# Designing a nanobody against an Fe2OG dioxygenase domain-containing protein from Archangiaceae

Target, the Fe2OG dioxygenase domain-containing protein: MAVSPRATVAERSWESLRPGTSDFLSVLDAHLGVRIPGFLPPSECAALARRVYAGRPFWISDFGGVQFTLGRAWYTHLEQDREDEYFANARTSDAVVERMLPGLQSRLCEAISTLVGAPAVKREGWCGPGVHIFPAGEWLSHNGGDVHFDNEGLSDEQCARRSRALTLVLMLQPPESGGALRLWDVTFAGTDDVSERELQSPRAEVDYQVGELLVLDSYRLHQIQPFTGTRDRISATAHAAWDESGSCWEVWF

Starting nanobody, numbered sequentially along the chain: EVQLVESGGGLVRAGGSLRLSCAASLRKFEFLLHSMGWFRQDPGKEREFVAAISGKGRIKSYPDSVKGRFTISKDNARNAVYLQMNNLKPEDTAVYYCAVAPSFGRGAEDYDYWGQGTQVTVSS

In silico complex, binder last:
Amino acid sequence: MAVSPRATVAERSWESLRPGTSDFLSVLDAHLGVRIPGFLPPSECAALARRVYAGRPFWISDFGGVQFTLGRAWYTHLEQDREDEYFANARTSDAVVERMLPGLQSRLCEAISTLVGAPAVKREGWCGPGVHIFPAGEWLSHNGGDVHFDNEGLSDEQCARRSRALTLVLMLQPPESGGALRLWDVTFAGTDDVSERELQSPRAEVDYQVGELLVLDSYRLHQIQPFTGTRDRISATAHAAWDESGSCWEVWF
Amino acid sequence: EVQLVESGGGLVRAGGSLRLSCAASLRKFEFLLHSMGWFRQDPGKEREFVAAISGKGRIKSYPDSVKGRFTISKDNARNAVYLQMNNLKPEDTAVYYCAVAPSFGRGAEDYDYWGQGTQVTVSS
């Protein structure tokens, strides 16, 4: 019986993902997500995490202080009715991220470009990639994140056309225990409604390690799991989608 | 302690519609993080799952018995959750309860706080 093994997460080394020889999007289509361990050395991640903390005066507080970002994330602003603030502060957001984490945004855009085999550039007028800080011992560590898709940055036309979209997460500082990403064999099909059958669909959990990239289809149903210990969960995130008119991938936070 | 107050129940003929509302005493930002659900109960039976909505409101879930007829929604500005019930049938007659949980769930055991209930009666 030829049943698709989509209930699995693939693992690929960064070195194997060369421009012009990679079929990464085909691997992503065949799996719930792709882990790329060893993208950055642990010592470099530790240095970046220290700079994230040094940037604490610039952290954006979300949902009454239960989570933070360095740079401005689209989904948090959308969910808090702060869309105007997101766009009005895009240049400032990018300047803060570049000051505190020099080269992070360009490195993530270059990584996406390598993976997809096409140019990847920051989306004009939007905030570029940034960092999520989920504090230990707070609401998110106890309860986990919401079950969701990452399609918030896609227009109705992009969703209707099913424009290619992905989410790239770089783990800078994992929690001491837990905090895996749960991924379902469910993708966005034009509605946020999810049936009982879909919630019972095959799933996997990914414990991504320091310096690891996790890449998923932005239409993939997923949820961050609870975590324990005293260490904050810190990750850099980039969302990307194919822009037909510009023949490139656009990247944002 | 979270207070939940349902409203909008009543008597309606089969084929009709009702809209239930539930106001939550959560702070605005806490409401965004909490999942909400609707359950219903006949006398002498356990509560039956009717609908759930995730904290951000993007994921909704229904049992087959109501899918396509009932729609759950959240209004984050008003700290309220709604249940739009269309094409009502006599078997939809029950007391409907609003409930809140820190994470998305479909079982009554997943929910920490419950409203007092509102009666919905569907006549033939």

All structures and mutational effects described here were predicted by computation, and none was measured by experiment.

## CDR1 and the target's Phe63 and Trp139

The L33K variant was set against the starting design, the first baseline, and its predicted binding was found to be far inferior. Leu33, in the binder's CDR1, had rested against the target's Val66 and Trp139. With lysine in its place, the complex could not be modelled with confidence, so no new contacts could be assigned. Valine and tryptophan offer a largely nonpolar surface, and a charged amine brought against it would probably lose water without gaining a partner. Leu33 was retained.

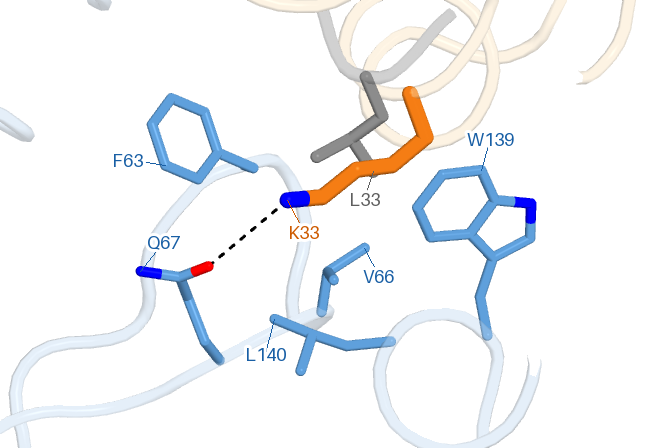
The L33K mutation near the target's Phe63, Val66 and Trp139, with the old side chain in gray, the new one in orange and target residues in blue. In every panel, a dashed line is a polar contact in that particular model; the text follows the consensus of the predictions, so the two can differ.

For L32K, one position earlier, the prediction was a much looser binder than the baseline. The binder's Leu32 had lain against the ring of the target's Phe63, whereas the lysine variant had no reliable placement on the target. A branched hydrocarbon covers an aromatic ring well, and a flexible, charged side chain was presumably a poor substitute. The baseline did not change.

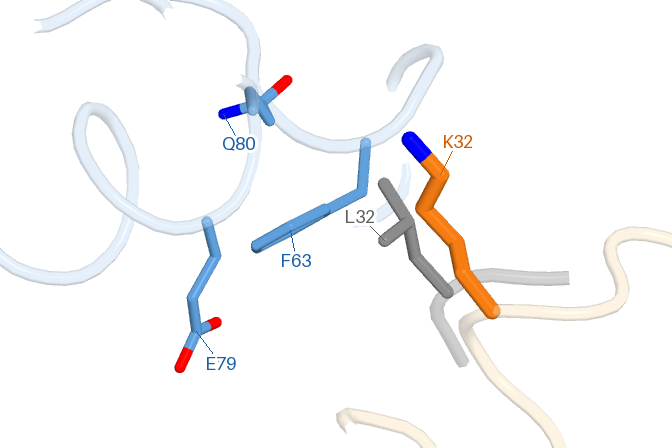
The L32K mutation, shown with the target's Phe63, Glu79 and Gln80.

When L32F was made instead, predicted binding went down. Phenylalanine preserved the hydrophobic character of the leucine that had touched the target's Phe63, yet the model again failed to settle on a trustworthy arrangement. Hydrophobicity alone therefore seemed insufficient. Taken together, the two substitutions suggested that position 32 also depended on the size and shape of leucine, which stayed in the design.

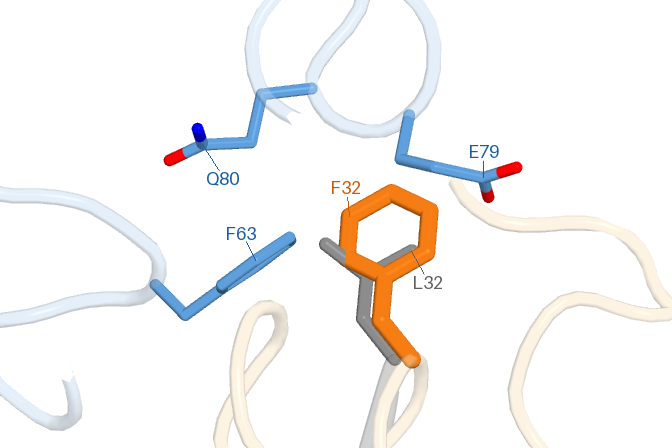
The L32F mutation, shown with the target's Phe63, Glu79 and Gln80.

Predicted binding after F29D improved greatly. The binder's Phe29, also in CDR1, had contacted Phe63 and Gly64 in a target loop, and Asp29 contacted the same residues without forming a new hydrogen bond or salt bridge. Aspartate is smaller and more easily hydrated than phenylalanine, but the contacts did not explain so large a change. This variant became the baseline.

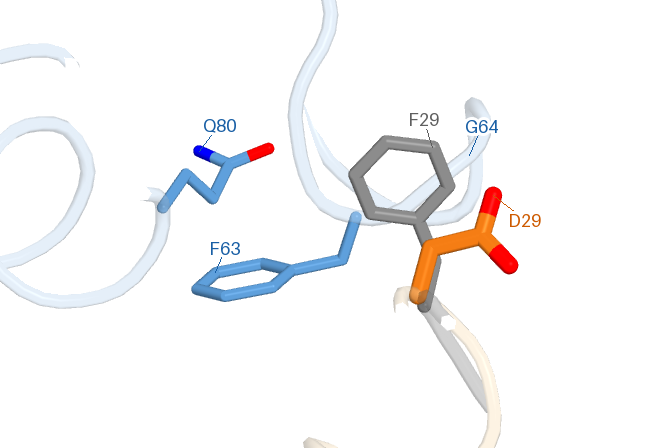
The F29D mutation beside the target's Phe63, Gly64 and Gln80.

## CDR3 and the helix bearing Glu196

Introducing R106V gave an improvement in predicted binding. Arg106, in the binder's CDR3, had lain against the target's Glu196 and Leu199 and formed a salt bridge with the glutamate. Val106 only grazed these residues. Elsewhere, the binder's framework residue Phe49 gained a contact with Glu196, while its Lys28 lost a salt bridge to the target's Asp81.

A surface salt bridge often contributes little, because both charges must shed some water and a long side chain must be held still. The smaller valine may have avoided these costs and let the binder settle differently against the helix. R106V joined F29D in the baseline.

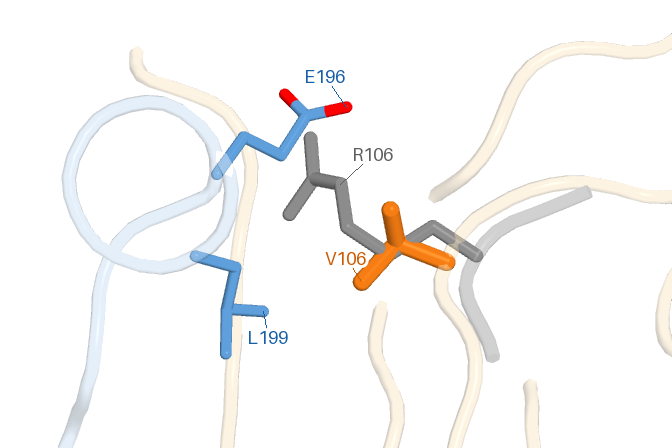
The R106V mutation facing the target's Glu196 and Leu199.

## CDR2 and the target loop from Asp146 to Phe149

The I59V variant was predicted to associate with the target about as readily as the baseline. Ile59, in the binder's CDR2, sat in a mostly hydrophobic cluster formed by the target's Val147, His148, Phe149, Val194 and Leu221. Valine, shorter by one carbon, still reached Val147, Phe149 and Val194 but no longer touched His148 or Leu221. The remaining contacts were apparently enough. With no gain to carry forward, Ile59 was kept.

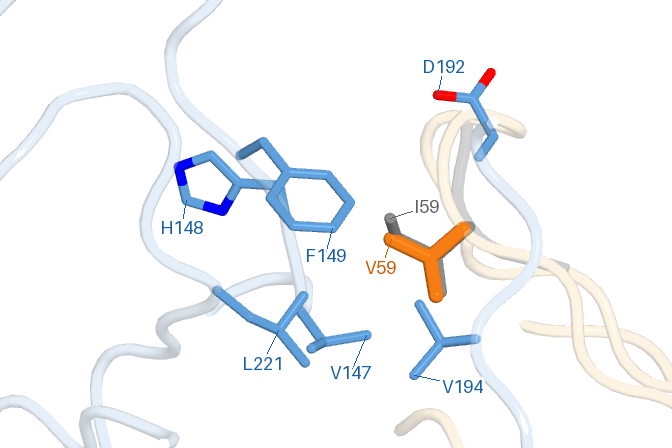
The I59V mutation among the target's Val147, His148, Phe149, Val194 and Leu221.

When the K56S variant was compared with the baseline, its predicted binding proved superior. Lys56, also in CDR2, had touched the target's Phe63, Glu79 and Asp146, and its backbone had formed a hydrogen bond to Asp146. Ser56 gave up the Phe63 contact, kept the Glu79 contact and the backbone bond, and added a side-chain hydrogen bond to Asp146.

Lysine might look like the natural partner for these acidic residues, but it had formed no salt bridge with either. A short hydroxyl side chain can donate a hydrogen bond to a carboxylate with little loss of freedom, which plausibly accounted for the gain. The baseline now carried F29D, K56S and R106V.

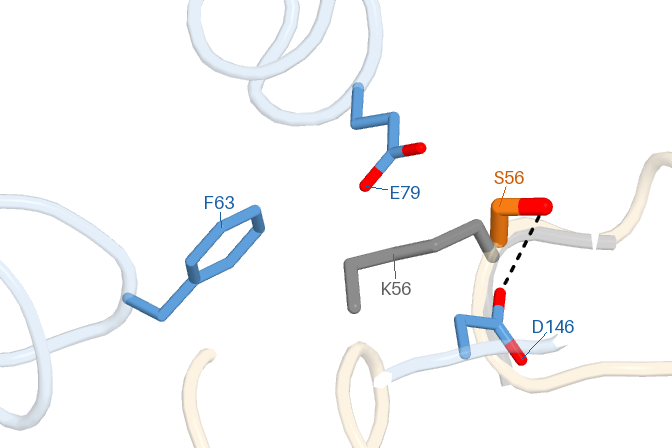
The K56S mutation, shown with the target's Phe63, Glu79 and Asp146.

I59V was then made in this serine-containing background, and the prediction was a binder on par with the baseline. As before, valine lost isoleucine's contacts with the target's His148 and Leu221 and held those with Val147, Phe149 and Val194. Tolerance of the shorter side chain thus did not appear to depend on whether the binder had lysine or serine at position 56. Isoleucine again remained.

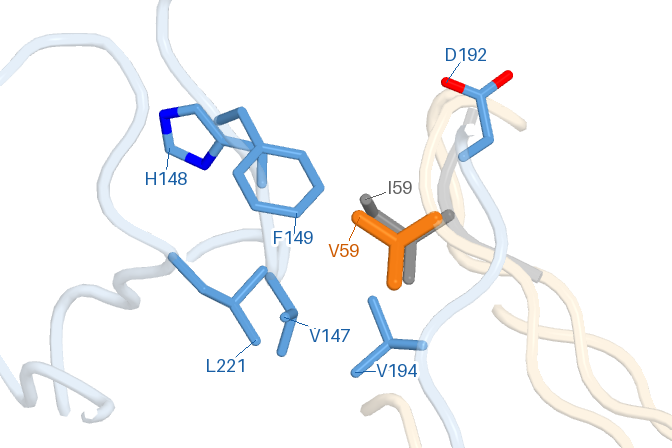
The I59V mutation in the Ser56 background, surrounded by the target's Val147, His148, Phe149, Val194 and Leu221.

## CDR3 and CDR1 around Trp139 and Phe63

With P102A in the binder, predicted binding stayed put. Pro102, in CDR3, had leaned against the target's Trp139 and Asn143, and alanine did likewise. Elsewhere, the binder's Ser61 gained a hydrogen bond to the backbone of the target's Glu196, and its Val106 came into contact with the target's Gln200, without a net benefit. Proline restricts the backbone of a loop, but that restraint did not seem essential here. The mutation was not adopted.

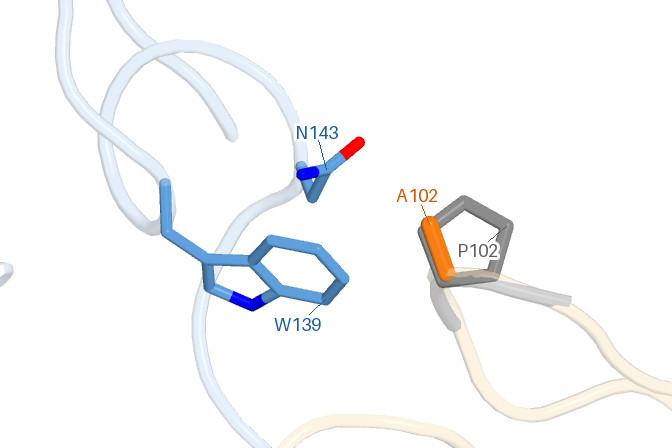
The P102A mutation next to the target's Trp139 and Asn143.

After D29F, which restored the binder's original residue, predicted binding remained comparable to the baseline. Phenylalanine met the target's Phe63 and Gly64 just as aspartate had. This qualified the earlier result, since F29D had brought a large gain in the starting design, yet reversing it cost nothing evident once Ser56 and Val106 were present. The effect may have depended on the background, or may partly have reflected uncertainty in the modelling, and the contacts could not distinguish these possibilities. Asp29 stayed in the baseline.

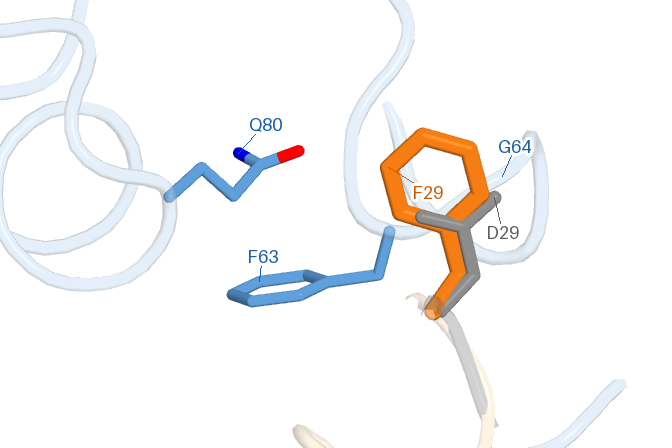
The D29F mutation beside the target's Phe63, Gly64 and Gln80.

Introducing L33F brought a decline in predicted binding. In this baseline, the binder's Leu33 touched the target's Phe63, Val66 and Trp139, and phenylalanine touched the same residues. In CDR3, however, the binder's Ser103 lost its hydrogen bond to the backbone of the target's Asn143 and formed one with the target's Gln223 instead. The larger, rigid ring may have fitted less well and shifted the neighbouring loop. As at position 32, leucine had fared better than both a charged and an aromatic replacement, and it was kept.

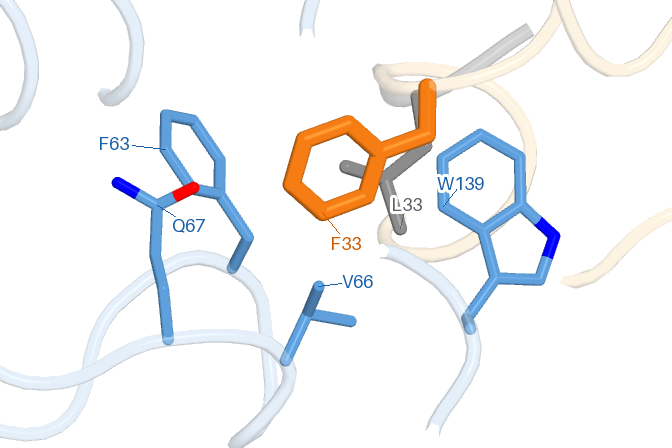
The L33F mutation among the target's Phe63, Val66 and Trp139.

The P102K variant was predicted to engage the target about as readily as the baseline. Like proline and alanine, lysine at this binder position contacted the target's Trp139 and Asn143. The contrast with L33K was instructive, because positions 33 and 102 both bordered the same tryptophan but only 102 accepted a charge. Position 102 was probably open enough for the amine to remain in water. Pro102 was left in place.

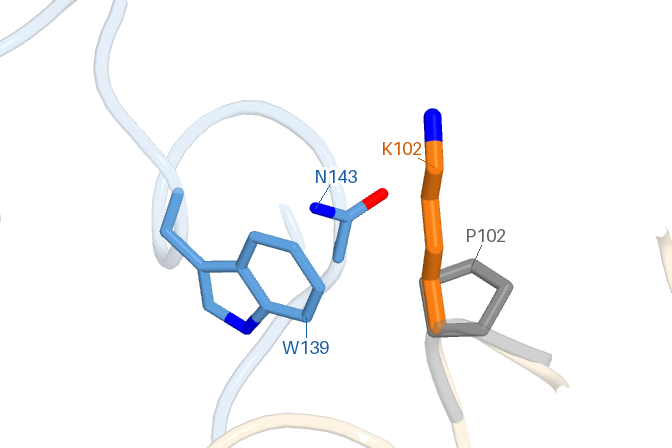
The P102K mutation next to the target's Trp139 and Asn143.

## CDR2 and the target loop bearing Val194

Set against the baseline, the I59L variant was indistinguishable in predicted binding. Leucine kept isoleucine's contacts with the target's Val147, Phe149, Val194 and Leu221 and lost the one with His148. The binder's Ser61 also gained a hydrogen bond to the backbone of the target's Glu196. Since isoleucine, valine and leucine all performed similarly, this site seemed to accept aliphatic side chains without much regard to their branching. The baseline kept Ile59.

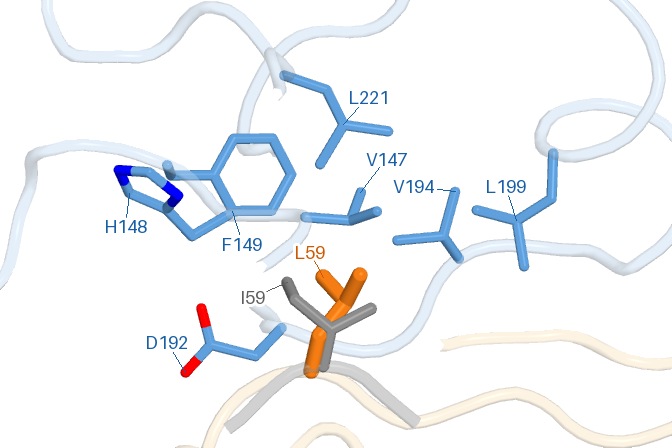
The I59L mutation among the target's Val147, His148, Phe149, Val194 and Leu221.

For K60N, the prediction was a binder about as tight as the baseline. The backbone of the binder's Lys60 had formed hydrogen bonds with the backbone of the target's Asp192 and Val194, and Asn60 preserved them, although the adjacent Ile59 lost its contact with the target's Val147. Bonds between main chains do not directly involve the side chain, which probably explained why the positive charge was dispensable even beside an acidic loop. The mutation was not carried forward.

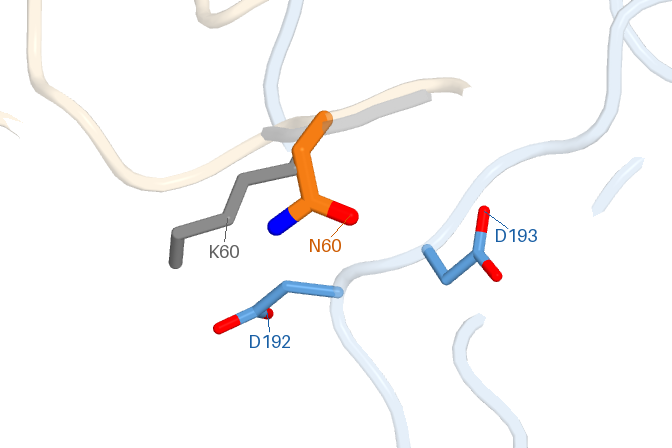
The K60N mutation near the target's Asp192 and Asp193.

## The complex as a whole

The best design overall carried F29D, K56S and R106V. It was predicted to bind far better than the starting nanobody, and its interface was modelled with confidence.

Final sequence: EVQLVESGGGLVRAGGSLRLSCAASLRKDEFLLHSMGWFRQDPGKEREFVAAISGSGRIKSYPDSVKGRFTISKDNARNAVYLQMNNLKPEDTAVYYCAVAPSFGVGAEDYDYWGQGTQVTVSS

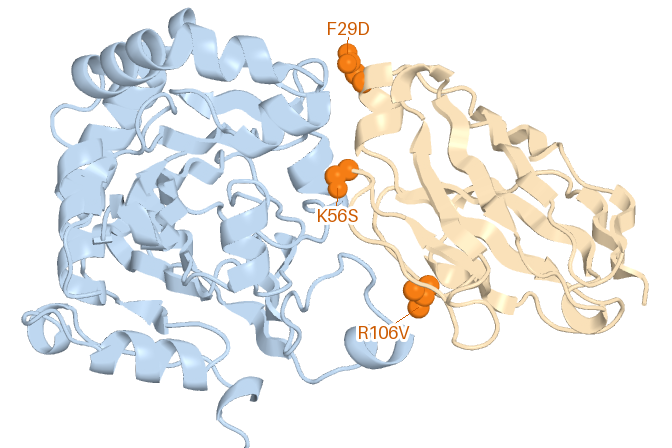
The whole final complex, with the target in pale blue, the binder in pale orange and the side chains changed by F29D, K56S and R106V as orange spheres.

The predictions favored a binder that covered the target's Phe63, Val66 and Trp139 with leucines at positions 32 and 33. These were the most sensitive positions tested, where lysine was strongly disfavored and phenylalanine also lowered predicted binding. In CDR2, the models favored serine over lysine at 56, where it could hydrogen-bond to the target's Asp146. They accepted isoleucine, valine or leucine at 59, against the cluster around the target's Phe149 and Val194, and at 60 the backbone pairing seemed to matter more than the side chain.

In CDR3, valine was favored over arginine at 106, while 102 tolerated proline, alanine and lysine. Aspartate was a reasonable choice at binder position 29, although its advantage did not persist in the later background. Overall, the predictions favored well-fitted aliphatic side chains on the hydrophobic patches and a short hydrogen-bond donor facing the target's Asp146, and they argued against choosing long, positively charged residues merely because the nearby target surface was acidic.